# Substitutions in a minibinder against a DUF2934 protein

The starting design was a 92-residue helical minibinder, modelled with its second, third and fourth helices and their connecting loops against a DUF2934 domain-containing protein from Mesorhizobium. All structures and binding outcomes were computed, and none came from measurement.

Target sequence: MSRERDVLMWREAGKLASSGDYEGWLAIESELRSRGFSRAKLLFDNDRVRKKLDDVCKRAQQQRADANRT

Starting design: SEAVEYVVRELQALIEEIDAMIESNDSDVESIREKVNEAMVRHFDILAGGGESSGEKIISEILDSLDEEDFEAVMDVHFELEARLQALERQQ

The two are predicted to dock like this:
Amino acid sequence: MSRERDVLMWREAGKLASSGDYEGWLAIESELRSRGFSRAKLLFDNDRVRKKLDDVCKRAQQQRADANRT
Amino acid sequence: SEAVEYVVRELQALIEEIDAMIESNDSDVESIREKVNEAMVRHFDILAGGGESSGEKIISEILDSLDEEDFEAVMDVHFELEARLQALERQQ
Repeated sequence: MSRERDVLMWREAGKLASSGDYEGWLAIESELRSRGFSRAKLLFDNDRVRKKLDDVCKRAQQQRADANRT
Repeated sequence: SEAVEYVVRELQALIEEIDAMIESNDSDVESIREKVNEAMVRHFDILAGGGESSGEKIISEILDSLDEEDFEAVMDVHFELEARLQALERQQ
């Protein structure tokens, strides 16, 4: 029950971070909560996860910006 | 750790499978999506210890238990896998 839904939430976080639509972990947490993932707050109460998601978001936004210049 | 090495290799194999599907223009994306989902669930079960209490650990606790090298390896393979799957989906 909780593990499968938590994995779904984690995978969705990865998709959002890679999309280039989000600036960082806080925006992703907010989006996940709006989609009904109430446990997102628990996932993001982790400084190492926060930092990694911020890095992925930065990379994805840079990649989108680079692609748009072509 | 051995558990981390095992789960990382499993996910790397899925990345290789997805890359092969992209190169061959394989359209069986639904099958690989299910494989990825099942692997991710098993991934966190193994990292949680696989015992009777492992189902009670939340993902953030599981990730926080990893040392720096293991954490980075897990996160890197997870996001690479998701990126590869998204690339396959865009091909559709």

Binder residues F44, L63, M75, H78 and F79 surrounded target W10, while binder I59 and F71 lay against target L43 and V49, respectively. Acidic binder side chains paired with target R3, R11 and K52, and the binder's backbone hydrogen-bonded to target R3 and R48. Each candidate carried substitutions in the best binder so far, the incumbent, and was compared with it.

## 1. Positions 41, 58 and 60

Substituting V to L at position 41, I to S at position 58 and S to A at position 60 left predicted binding about the same. L41 still rested on target E4 and V7, but S58 lost the packing against target L42, and A60 lacked the hydrogen bonds to target L42 and N46. The combination appeared tolerable, and the starting design remained the incumbent.

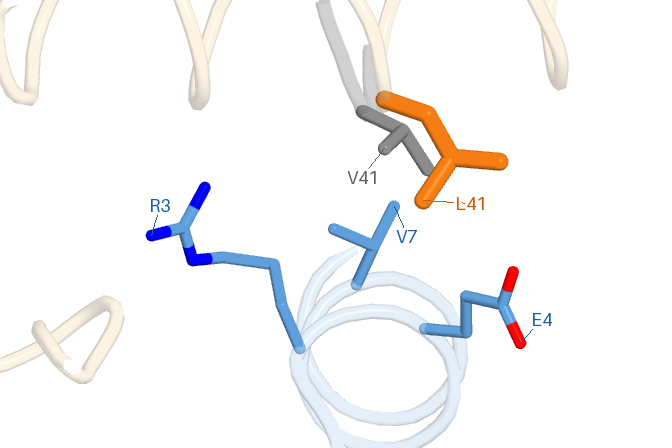
V to L at position 41 beside target R3, E4 and V7, with the old side chain gray, the new one orange and target residues blue. Here and below, any dashes link polar atoms that lie close in one sampled model; some don't hold up in repeat predictions, and the text doesn't count them.

## 2. Positions 55, 62 and 72

A candidate with G to S at position 55, I to M at position 62 and E to K at position 72 was predicted to bind worse. G55 and I62 had only grazed target R3, whereas E72, in helix 4, had formed a salt bridge with target K52. Reversing that charge removed the bridge, a plausible cause, though not an isolated one.

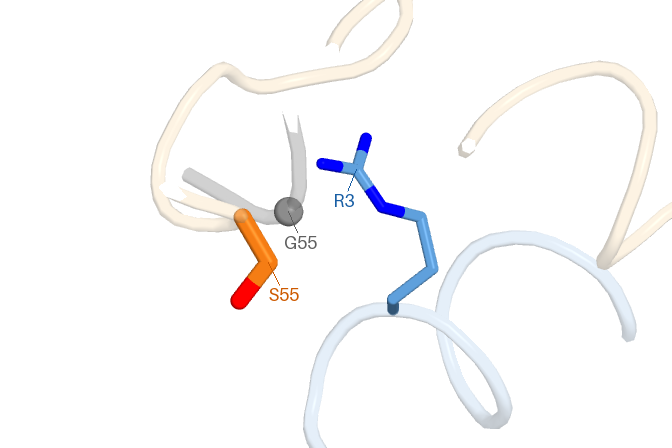
G to S at position 55, near target R3.

## 3. Positions 59 and 66

With I to Q at position 59 and L to E at position 66, predicted binding was far worse. I59, in helix 3, had nestled among target D6, V7 and L43, and the backbone of L66 had bonded to target R48. Neither replacement kept a steady contact, and the binder shifted. Polar glutamine may have suited that partly nonpolar patch poorly, although E66 could also have contributed.

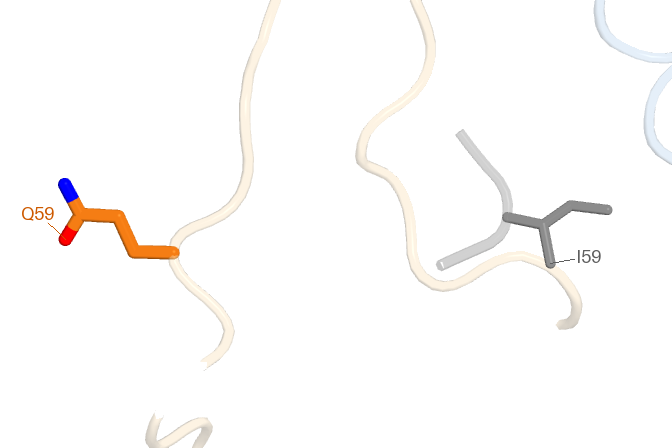
I to Q at position 59, with the old binder overlaid on the new pose and no target residue near enough to draw.

## 4. Positions 44 and 82

The pair F to T at position 44 and E to D at position 82 worsened predicted binding. T44 touched target R3 instead of W10. D82 touched target G14 but lost the salt bridge to target R11, suggesting that the shorter acid could not reach. Either loss could have mattered.

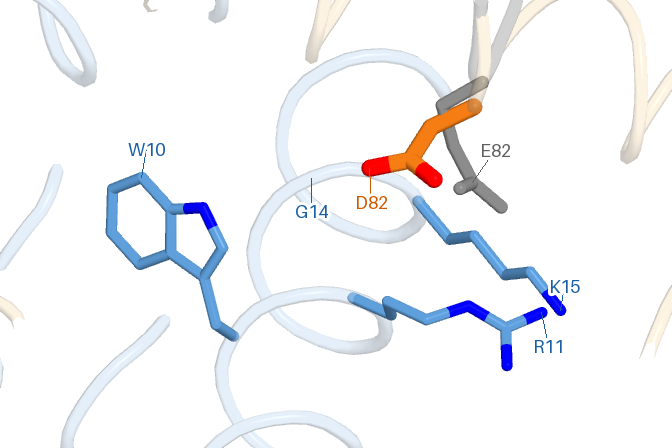
E to D at position 82, with target W10, R11, G14 and K15.

## 5. Position 44

Carrying only F to D at position 44, this candidate was predicted to bind worse. The helix 2 residue gave up its packing on target W10 for contact with target V7 and a salt bridge to target R3. A new charge pair apparently could not replace an aromatic ring against the tryptophan.

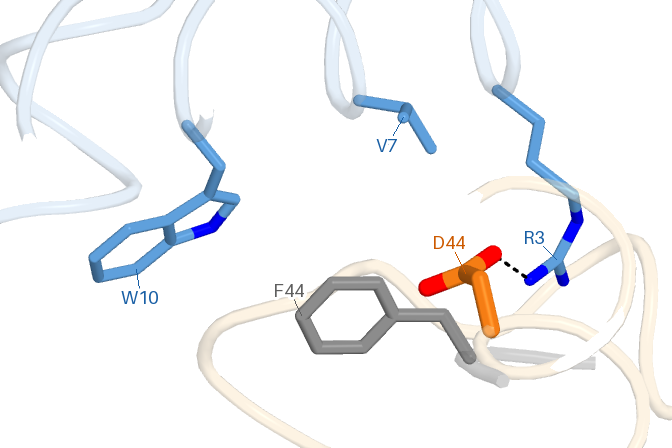
F to D at position 44, among target R3, V7 and W10.

## 6. Positions 68, 71 and 75

Together, E to D at position 68, F to E at position 71 and M to E at position 75 made predicted binding far worse. The binder could not be placed reliably, so its new contacts were unknown. E68 had been peripheral, but F71 had covered target R48 and V49, and M75 target W10 and K52. Burying carboxylates against these surfaces was probably costly, despite the nearby positive charges.

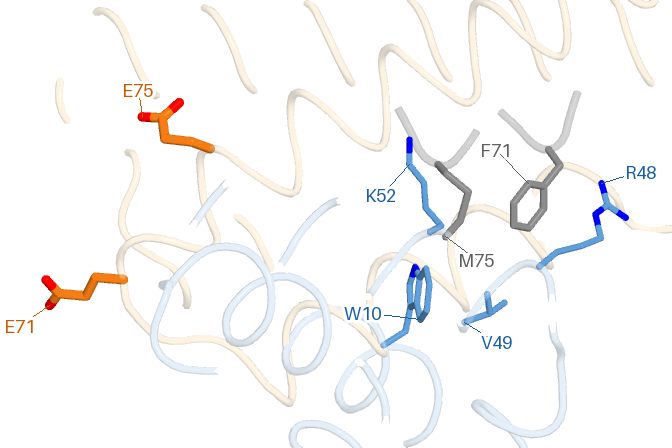
M to E at position 75 and F to E at position 71, overlaid on the earlier pose with target W10, R48, V49 and K52.

## 7. Position 66

Changing L to Y at position 66 made little difference to predicted binding, and the incumbent stayed. Both versions of this loop residue bonded to target R48 through the backbone, which may explain the tolerance. That need not extend to every side chain, since the bond had vanished in the candidate containing E66.

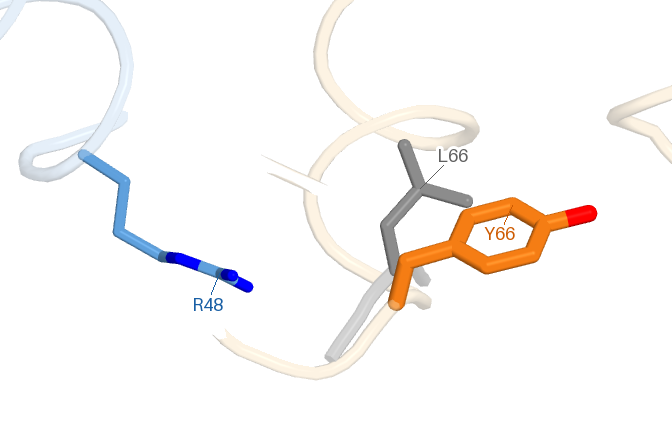
L to Y at position 66, beside target R48.

## 8. Positions 37 and 82

The candidate combining N to I at position 37 with E to K at position 82 was predicted to bind far worse. No dependable arrangement of the complex emerged. N37 had only brushed the target, while E82 had paired with target R11 and lain against target K15. A lysine between those positive groups was the likelier problem, though I37 was not tested alone.

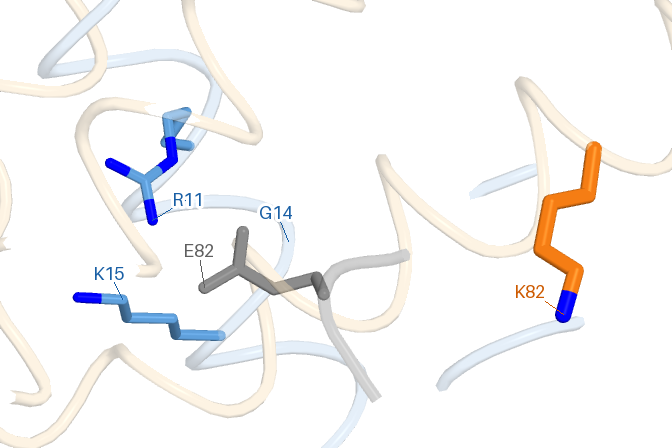
E to K at position 82, overlaid on the earlier pose with target R11, G14 and K15.

## 9. Position 55

On its own, G to L at position 55 gave worse predicted binding. Glycine had scarcely met target R3, and leucine reached target D6. However, binder K57 and S60 lost hydrogen bonds to target R3 and L42, and binder I59 left target V7. The bulkier, less flexible residue probably disturbed the loop and its neighbours.

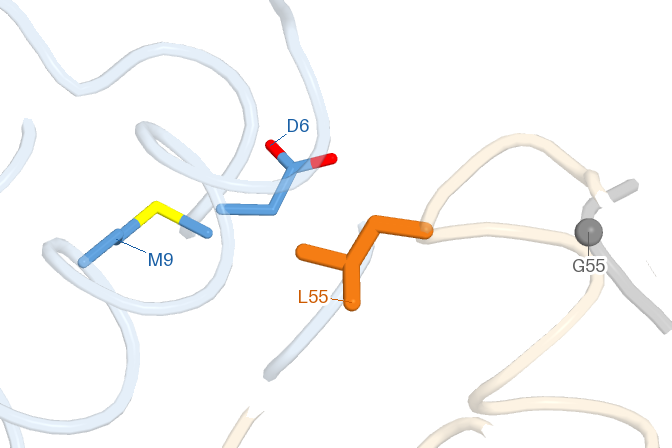
G to L at position 55, with the old binder overlaid on the new pose beside target D6 and M9.

## 10. Positions 37, 56 and 85

With N to T at position 37, E to R at position 56 and L to M at position 85, the design was predicted to bind better and became the incumbent. Unlike the marginal N37, T37 in helix 2 leaned on target L8 and hydrogen-bonded to target R11. R56 made no lasting contact, and M85 remained peripheral. Elsewhere, binder R33 gained a backbone bond to target R11, and binder E89 a salt bridge to target K15. T37 offered the most direct explanation, but its share could not be separated.

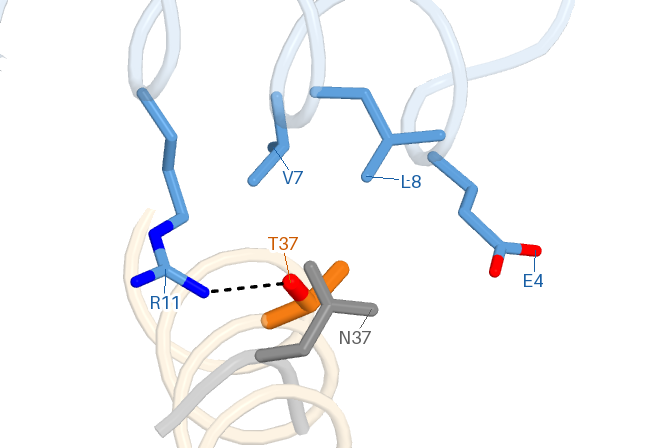
N to T at position 37, with target E4, V7, L8 and R11.

## 11. Positions 40, 71 and 85

Substituting M to L at position 40, F to W at position 71 and M to D at position 85 led to far worse predicted binding. The binder's placement became uncertain. M40 had fitted against target V7 and R11, and F71 against target R48 and V49, so branching or extra bulk may have spoiled the fit. An effect of D85 could not be excluded.

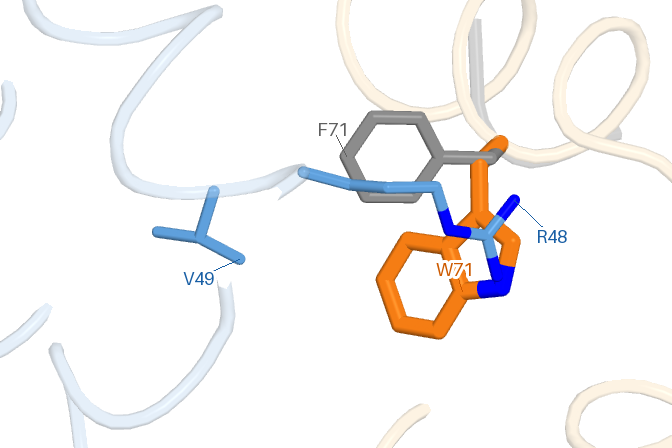
F to W at position 71, overlaid on the earlier pose with target R48 and V49.

## 12. Positions 75 and 89

A candidate bearing M to D at position 75 and E to W at position 89 was predicted to bind far worse. It yielded no trustworthy pose. M75 had contacted target W10, V49 and K52, and E89 had paired with target K15. As in candidate 6, an acid beside the tryptophan was a plausible liability, here accompanied by removal of a charge pair.

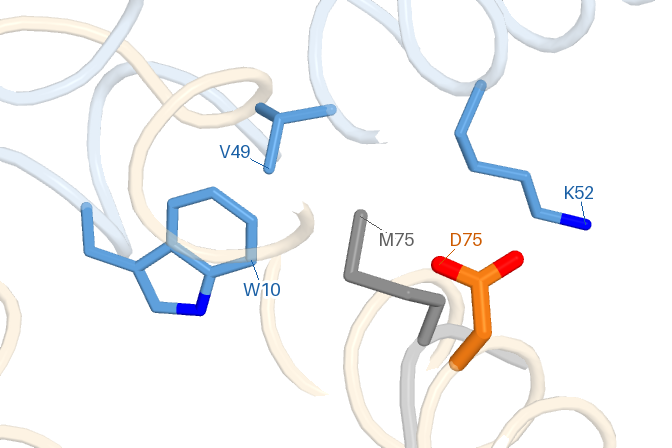
M to D at position 75, overlaid on the earlier pose with target W10, V49 and K52.

## 13. Position 86

The single substitution Q to L at position 86 improved predicted binding and was carried forward. Near the end of helix 4, glutamine had hydrogen-bonded to the backbone of target K15. Leucine instead settled against target K15, S18 and S19. Covering this stretch of helix seemed worth more than a polar bond for which water could compete.

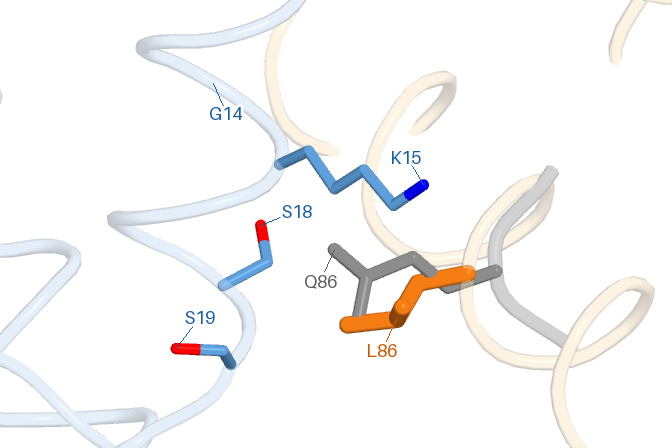
Q to L at position 86, against target G14, K15, S18 and S19.

## 14. Positions 45 and 58

After D to G at position 45 and I to M at position 58, predicted binding was essentially unchanged, and neither was kept. G45 lost the salt bridge to target R3, while M58 retained target L42 and added target R39. Either both changes were minor or they offset each other.

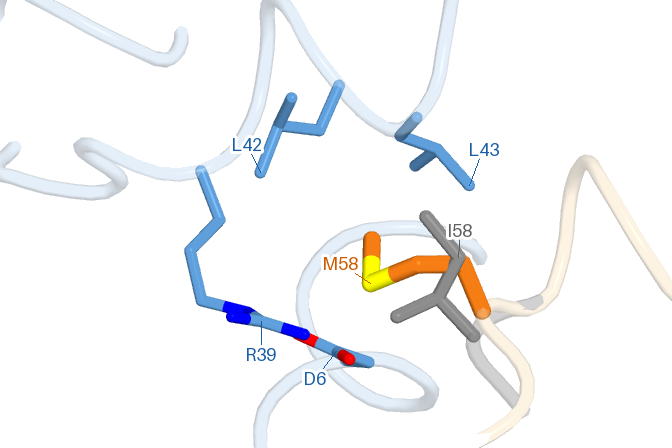
I to M at position 58, with target D6, R39, L42 and L43.

## 15. Positions 62 and 72

Combining I to M at position 62 with E to I at position 72 produced a candidate predicted to bind worse. Neither new residue held a contact, and the salt bridge to target K52 disappeared. Binder F44 also left target W10, and binder K57 lost its bond to target R3. This supported a role for E72, but candidate 2 had also contained M62, so the effects remained entangled.

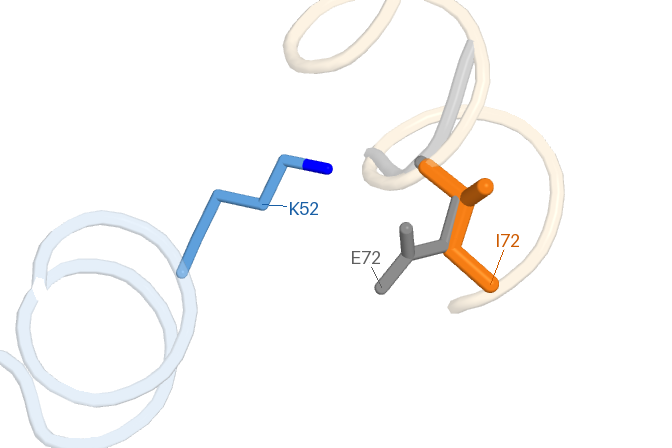
E to I at position 72, near target K52.

## 16. Positions 33 and 75

The candidate with R to E at position 33 and M to A at position 75 was predicted to bind better and replaced the incumbent. E33 kept the backbone bond to target R11 and added salt bridges to target R11 and K15. A75 still met target K52 but no longer reached target W10 or V49. Better charge pairing may have outweighed the lost packing, and alanine, unlike the acids tried there, brought no charge to bury.

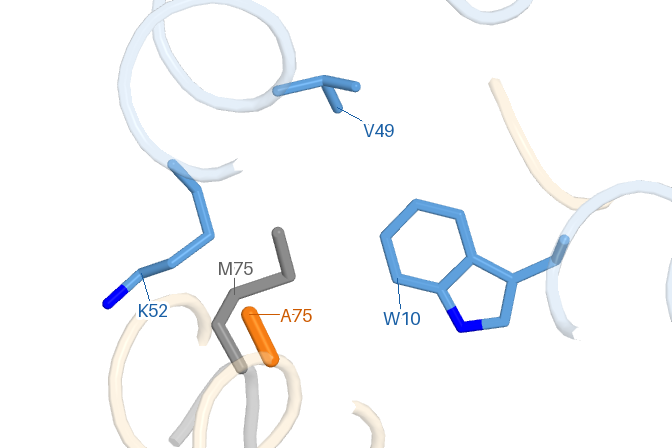
M to A at position 75, with target W10, V49 and K52.

## 17. Positions 64, 76 and 79

Introducing D to R at position 64, D to N at position 76 and F to G at position 79 made predicted binding far worse. The complex could not be modelled with confidence. F79 had spanned target W10, G14, K52, L53 and V56, so glycine probably left a large cavity. N76 also removed a negative partner for target K52, and R64 put a positive charge where the binder had met target R48. Any of these could have contributed.

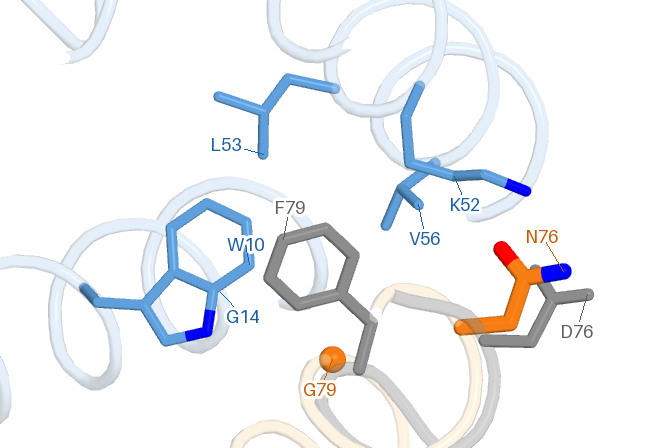
F to G at position 79 and D to N at position 76, overlaid on the earlier pose with target W10, G14, K52, L53 and V56.

## 18. Positions 43 and 58

With H to N at position 43 and I to S at position 58, the binder was predicted to bind worse. Position 43 had no stable target contact in either form, and position 58 only skimmed the surface around target R39 and L42. The contacts did not explain the result.

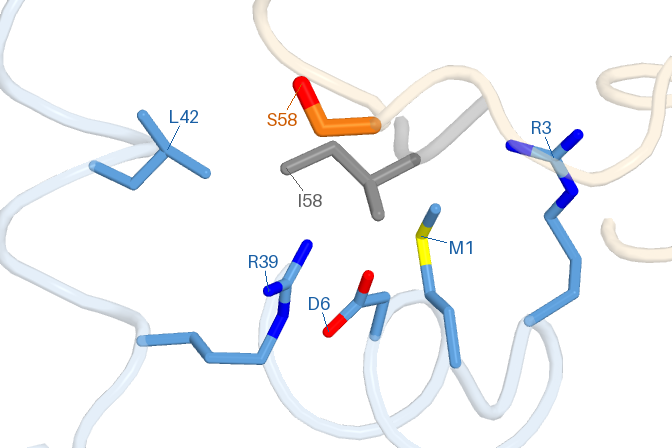
I to S at position 58, near target M1, R3, D6, R39 and L42.

## 19. Positions 37, 86 and 90

Substituting T to Y at position 37, L to N at position 86 and R to I at position 90 worsened predicted binding. Y37 lay on target E4, V7 and L8 but lost the hydrogen bond to target R11. N86 exchanged packing on target S18 and S19 for contact with target K15, including a backbone bond like that of Q86. I90 removed a like charge near target R64, but any relief was apparently too small to compensate.

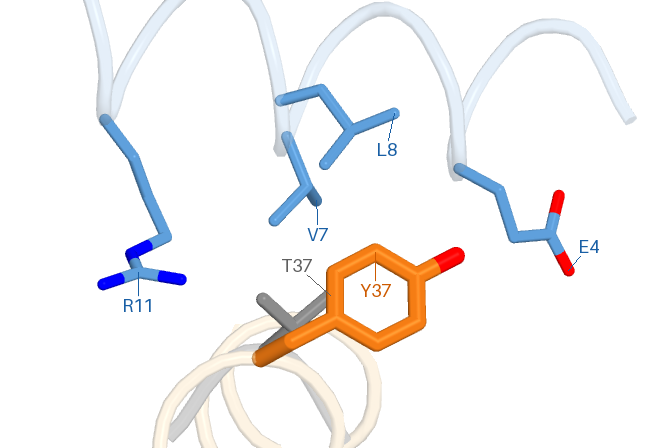
T to Y at position 37, with target E4, V7, L8 and R11.

## The final design and the target's preferences

Candidate 16 was the best overall, with a confidently modelled interface and far better predicted binding than the start. It differed from the start by E33, T37, R56, A75, M85 and L86.

Final design: SEAVEYVVRELQALIEEIDAMIESNDSDVESIEEKVTEAMVRHFDILAGGGESSGRKIISEILDSLDEEDFEAVADVHFELEARMLALERQQ

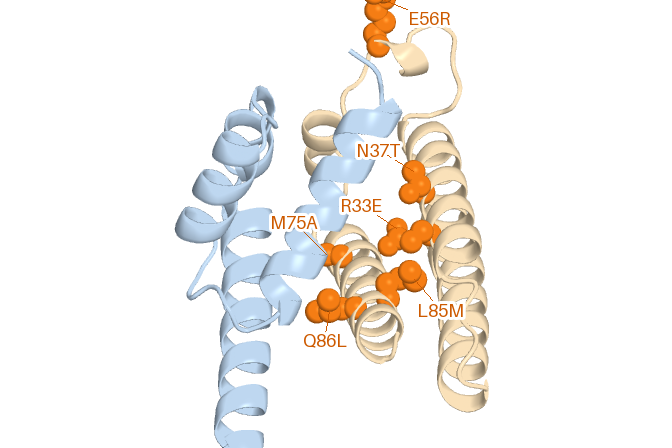
The final complex, with the target pale blue, the binder pale orange and side chains that differ from the start as orange spheres.

The predictions favored a largely nonpolar core around target W10, formed by binder F44, I59, L63 and F79, with H78 supplying a hydrogen bond and F71 covering target V49 nearby. They also favored leucine at binder position 86 against target S18 and S19, and glycine at loop position 55. Single substitutions supported F44, G55 and L86, while the other preferences rested on combined changes or contacts alone.

Around that core, the favored designs met the target's positive charges with acids: binder E33 and E82 at target R11, E33 and E89 at target K15, and E72 and D76 at target K52. A small hydrogen-bonding residue, threonine, appeared to suit binder position 37, and an uncharged methionine or alanine suited position 75. The predictions argued against acids at binder positions 44, 71 and 75, lysine at 72 or 82, a polar residue at 59, bulk at 55 and removal of the ring at 79.